Side-chain changes in a minibinder against a PPOX class oxidoreductase

The target is a PPOX class F420-dependent oxidoreductase from an Actinomycetota bacterium. Its site combines a greasy helical surface, neighbouring loops and strands, and a cluster of basic side chains.

Target sequence: MIIDDLAAGKYISLATFKKDGTRVATPVWVTREGDHLYVITEANSGKAKRLRNSPRAQVAACDMRGTVTGEVVDAEAVLLDAQGTKEVVARVDAKYGLMAKVFGLRGKIAGLMGKAPEQVGIRISLQPQ

Starting binder, 63 residues: DPDFDEEEVYRRKEEAAERIIELEKRADAGDKEAEAELIREMEAFMAAFDEYNPGLMSDPDDD

Backbone model:
Amino acid sequence: MIIDDLAAGKYISLATFKKDGTRVATPVWVTREGDHLYVITEANSGKAKRLRNSPRAQVAACDMRGTVTGEVVDAEAVLLDAQGTKEVVARVDAKYGLMAKVFGLRGKIAGLMGKAPEQVGIRISLQPQ
Amino acid sequence: DPDFDEEEVYRRKEEAAERIIELEKRADAGDKEAEAELIREMEAFMAAFDEYNPGLMSDPDDD
């Protein structure tokens, strides 16, 4: 199944769209729960801003540099509330281990490095193929 | 880039994460040298992350 392929690797390319239609794609960590993919991002990120404007998205398997390695799939992506975000963080921690823990330490070290941005979860639903 | 070894980059990041976790434990226990090293290691970790995973956790707002 295509969702299995998307969730199997470490990264997907998540494309979101500016108001003028410009496509912006970046590599993101990805988790799966049921029939949805879940991603964490910073609440003030460009992708979060674009998704507040439009849920239109595209996803594809990619390498860590964002080079697409599989089929591009149309999707709908929506921002989650605080509870949903906490659940995605937990899944990311489970999948990505120590690297995710280090990301979580950004807030604790923020007094020495600046305040870490707030995170928000994204639920991705693949459109029918 | 034929010289890019993603597995090696990922492995080095995991090693850096292990060092950071250990440094954080020692800094919490009052070790000031560990605290200084933690700051340096964290800055390097985040810079390397942006270099090889642009936009992974954030991307610029450039409407």

All structures and binding outcomes here are computed, and none has been measured. The binder lays two helices against the target's L98 to M113 stretch and M64 loop, while its acidic tail reaches target K18, K47, K49 and R50. Each candidate carries substitutions in the binder and is compared with the parent, the best design so far.

P60K seems binding-neutral in the prediction and is not kept. The proline only grazes target G46 and R50, and lysine finds no lasting partner. Binder D61 loses its salt bridge to target K49 at no evident cost.

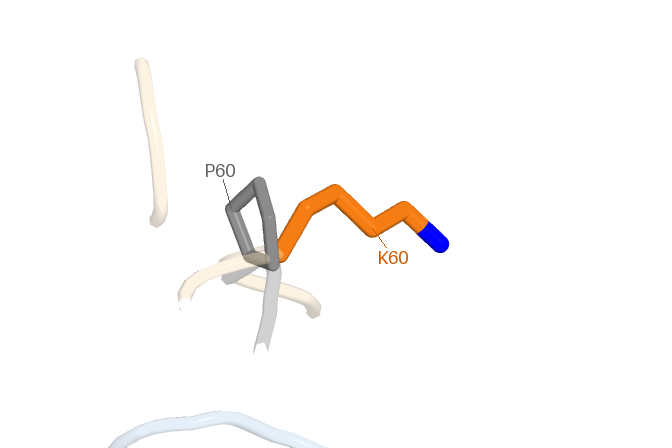
P60K, with no target residue near enough to draw; close-ups show old side chains in gray, new ones in orange and target residues in blue. The close-ups each come from a single predicted structure, whose polar contacts are dashed; only those that persist from model to model count as bonds in the text.

In predicted binding, E24Y with N53S improves on the parent and replaces it. In the first helix, E24 touches target L105 and pairs with K108; tyrosine gives up the salt bridge but lies against L105, K108 and I109. S53 preserves the asparagine's hydrogen bond to the target M64 backbone. A ring plausibly suits this greasy patch, though neither substitution is tested alone.

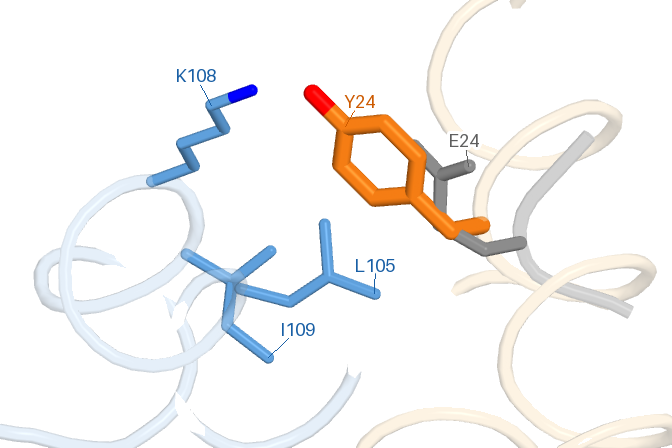
E24Y beside target L105, K108 and I109.

For E6R, L56Y and D59L, the computed call is greatly weakened binding, and the parent stays. No reliable placement emerges, so only the old contacts can be read: E6 meets target D63 and M64, L56 touches Y11, and D59 forms salt bridges with K47 and R50. Leucine cannot supply those charge pairs, but any of the substitutions could be responsible.

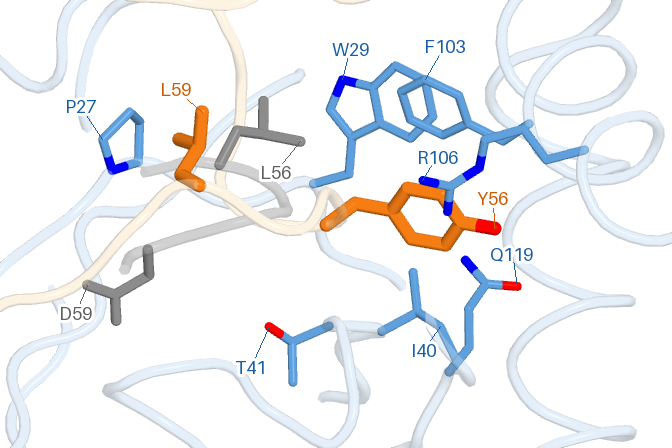
L56Y and D59L laid onto the parent's pose, with target residues including P27, W29, T41 and F103.

F45I, M46V and D61Q appear to hurt predicted binding badly and are dropped. Again the binder's position is uncertain. In the parent, F45 and M46 cover target M99, V102, F103 and R106, while D61 pairs with K49. Shorter, β-branched residues may underfill this surface and destabilise the second helix.

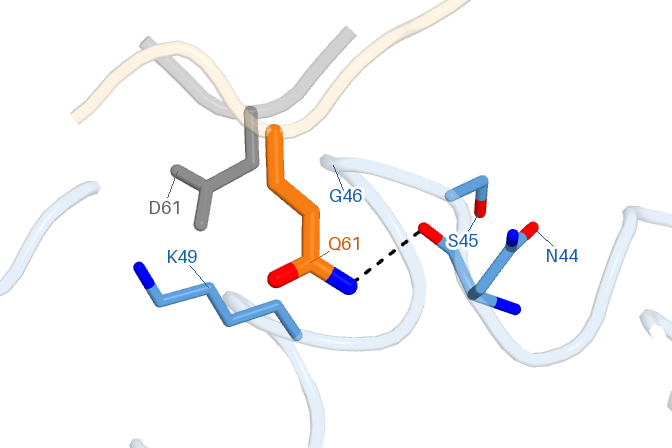
D61Q beside target N44, S45, G46 and K49.

F4A with Y24F is a step backward in modelled binding and is set aside. F24 keeps the tyrosine's contacts with target L105, K108 and I109. Near the N-terminus, however, F4 rests on target M64 and R65, whereas alanine only brushes M64, and binder D1 loses its salt bridge to R65. Suspicion therefore falls on F4A.

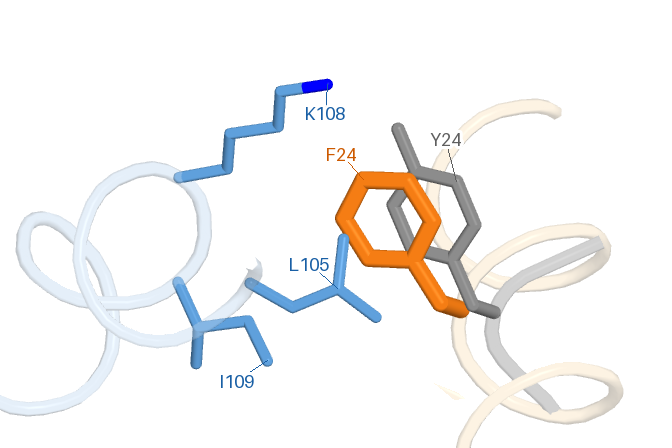
Y24F beside target L105, K108 and I109.

With E6L and S58L, predicted binding falls far below that of the parent, which is retained. L6 still touches target M64 but cannot hydrogen-bond to its backbone as glutamate does, and binder D1 and F4 lose their contacts. S58 skims target E42 and S45; L58 has no stable partner. A loosened N-terminus may explain the drop, although the substitutions are not separated.

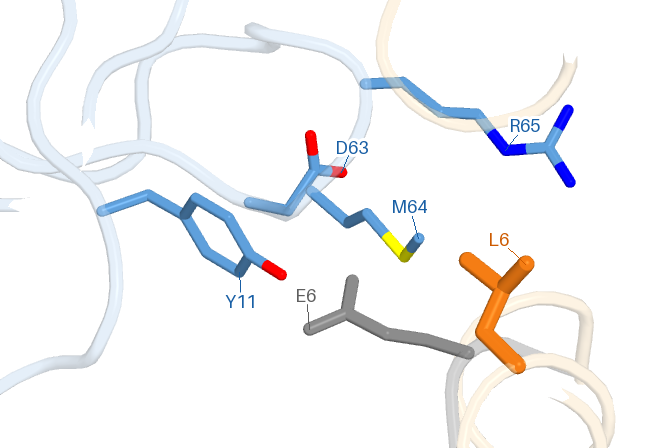
E6L beside target Y11, D63, M64 and R65.

P60K, tried on this parent, again looks neutral in the model and is left out. A faint contact with target G46 disappears, as does the pairing of binder D61 with target K49.

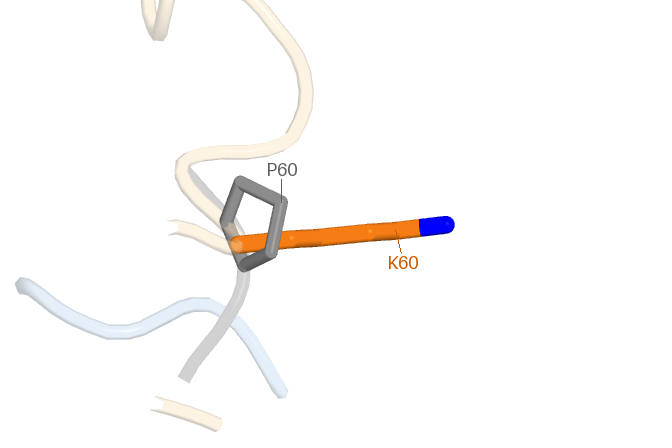
P60K, with no target residue within drawing range.

K13F is a gain in predicted binding and gives the new parent. Both side chains lie against target M99 from the first helix, and binder Y10 loses its contact with target M64. No added partner explains the gain, but an aromatic ring probably suits methionine better than a charged lysine does.

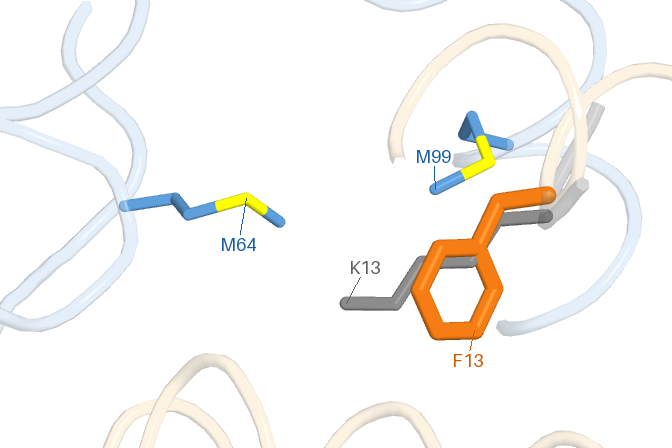
K13F beside target M64 and M99.

For M42I, D61E and D62A, computed binding is essentially unchanged, so the parent stands. Position 42, in the second helix, trades target V102 and I109 for R106 while keeping M113. The tail loses its salt bridges to target K49 and K18. These may matter little, or new contacts from binder F13, F49 and Y52 to target M64 may compensate.

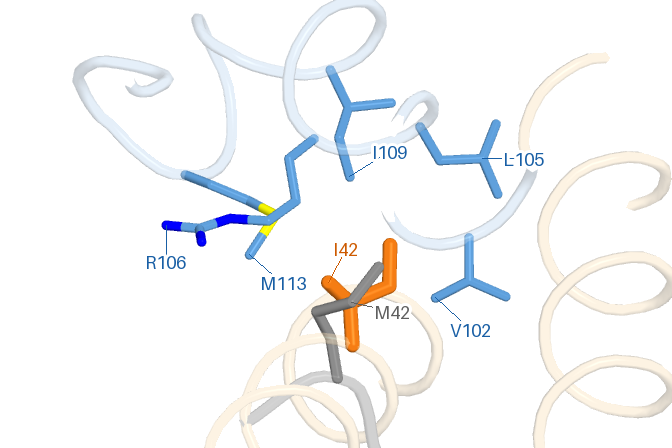
M42I among target V102, L105, R106, I109 and M113.

Y10I, F45I and D61Q seem to hurt predicted binding and are discarded. I10 keeps target K10 but loses M99, and I45 keeps V102 but loses M99 and F103. Q61 exchanges the salt bridge to target K49 for a hydrogen bond to the N44 backbone. Since that bridge is lost harmlessly in other candidates, the missing rings are the likelier cause.

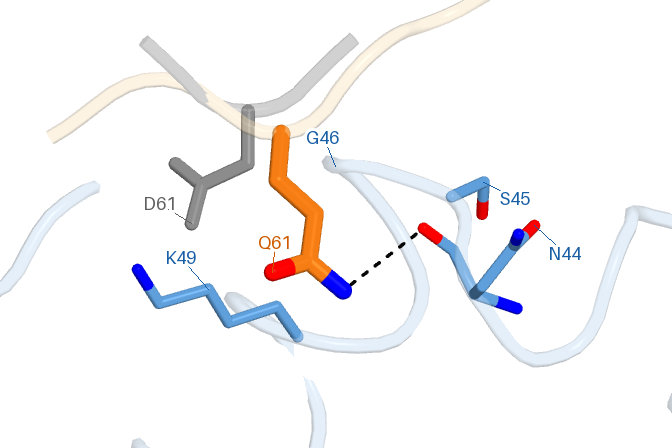
D61Q near target N44, S45, G46 and K49.

In modelled binding, P60K on the current parent is neither a gain nor a loss, and it is not adopted. Lysine again has no steady partner where proline grazes target G46, and binder D59 sits less closely against target K47.

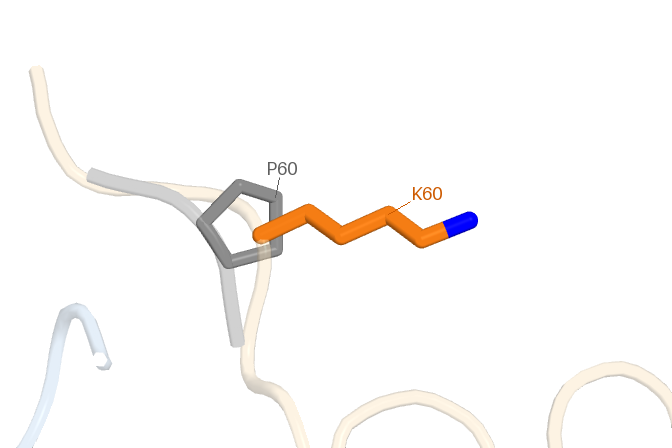
P60K, with no target residue close enough to show.

For F4Q, the predicted call is weakened binding, and phenylalanine stays. Glutamine fails to hold the ring's contacts with target M64 and R65. This lone substitution supports the earlier suspicion about F4A: the position seems to need a broad nonpolar face.

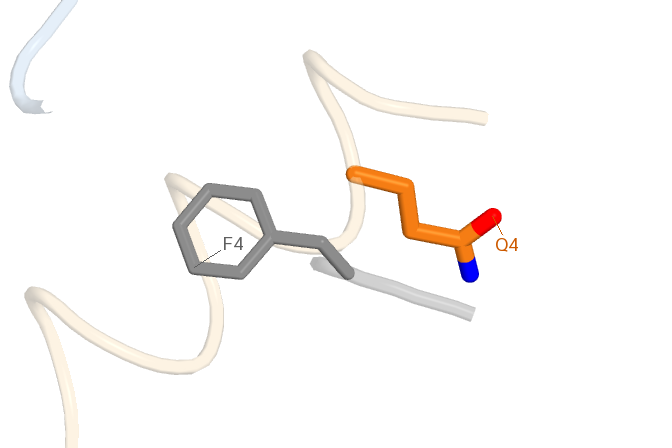
F4Q, with the old binder laid onto the new pose and no target residue near enough to draw.

E43K, M46F and L56M appear to help predicted binding, and all pass into the parent. Position 43 remains marginal to target M113. F46 meets the same target V102, F103 and R106 as methionine, now with a ring. M56 keeps the leucine's contacts with target Y11, P27 and V28, and adds W29 and a backbone hydrogen bond to K47. Better filling at 46 or 56 is plausible, but the credit cannot be divided.

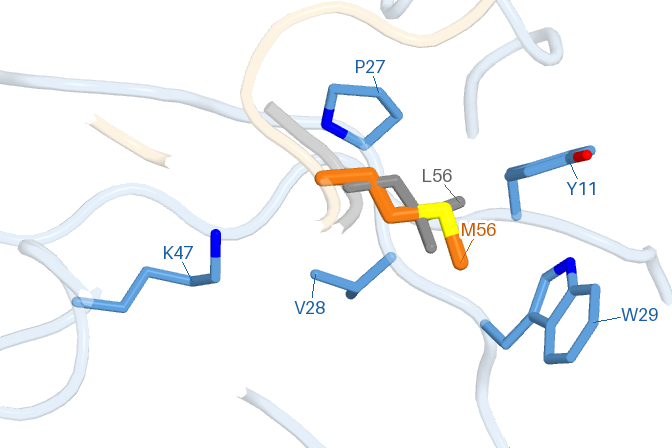
L56M among target Y11, P27, V28, W29 and K47.

E6S neither raises nor lowers predicted binding appreciably and is not retained. Serine removes a like-charge approach to target D63 and preserves the hydrogen bond to the M64 backbone. That bond, absent with leucine, may matter more than the acid itself.

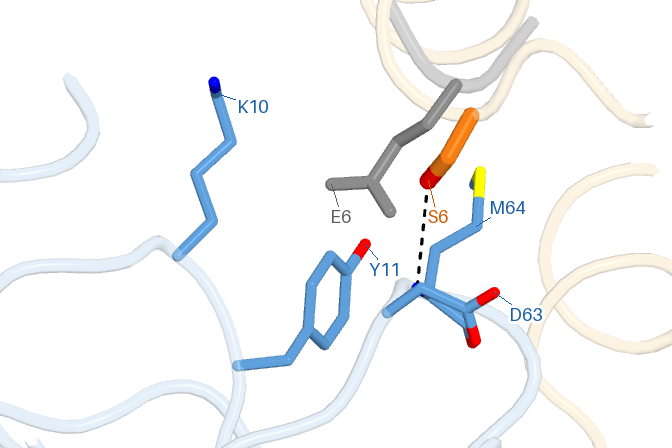
E6S beside target K10, Y11, D63 and M64.

With Y10H, E35D and M57L, computed binding stays level, as does the choice of parent. H10 keeps target K10 and exchanges M99 for a hydrogen bond to Y11. The shorter D35 hardly reaches target L112, which glutamate touches, while L57 keeps the methionine's contact with F103. Small gains and losses may cancel.

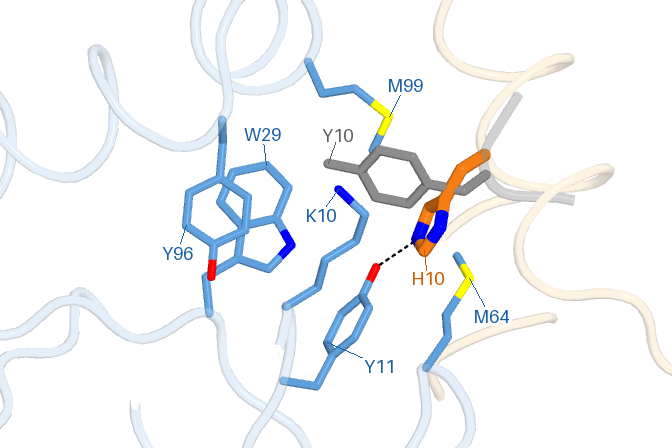
Y10H among target K10, Y11, W29, M64, Y96 and M99.

A17S looks binding-neutral in the prediction and is not carried forward. Serine touches target L98 as alanine does, suggesting that this first-helix position tolerates a small polar group.

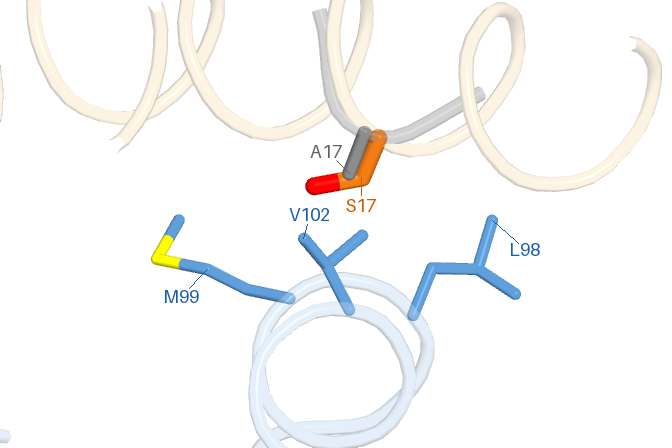
A17S beside target L98, M99 and V102.

P60K once more leaves expected binding level with the parent and is passed over. Slight contacts with target G46 and R50 vanish, binder D61 leaves target K49, and binder D62 loses its salt bridge to K18.

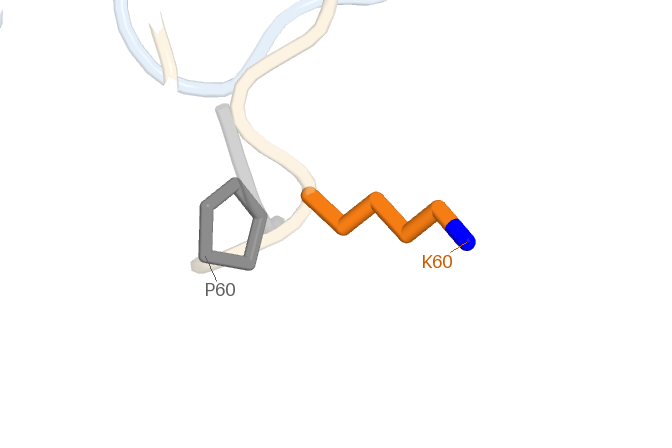
P60K, with no target residue in drawing range.

The best design carries K13F, E24Y, E43K, M46F, N53S and L56M. It is predicted to bind far better than the start, with a confidently modelled interface.

Final sequence: DPDFDEEEVYRRFEEAAERIIELYKRADAGDKEAEAELIREMKAFFAAFDEYSPGMMSDPDDD

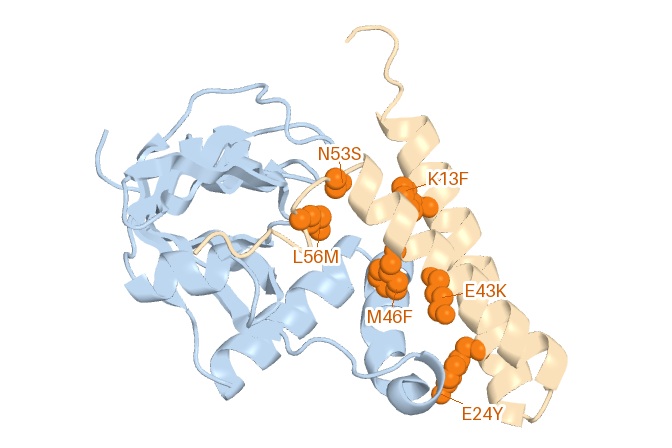
The final complex, with the target pale blue, the binder pale orange and side chains that differ from the start as orange spheres.

The predictions favor broad nonpolar coverage of this target. The clearest cases, each isolated by a single substitution, are phenylalanine at binder position 4, against target M64 and R65, and at 13, against M99. The favored design also places tyrosine at 24 against target L105 and I109, phenylalanines at 45, 46 and 49 across M99, V102 and F103, and methionine at 56 beside P27, V28 and W29, although these are not tested individually.

On the polar side, the predictions favor a hydrogen-bonding side chain at binder position 6 and, less certainly, aspartate at 59 facing target K47 and R50. Position 60 and the salt bridges from 61 and 62 appear to contribute little. The changes to avoid are alanine or glutamine at 4 and, with the caution due to combined substitutions, leucine or arginine at 6 and β-branched replacements at 45 and 46.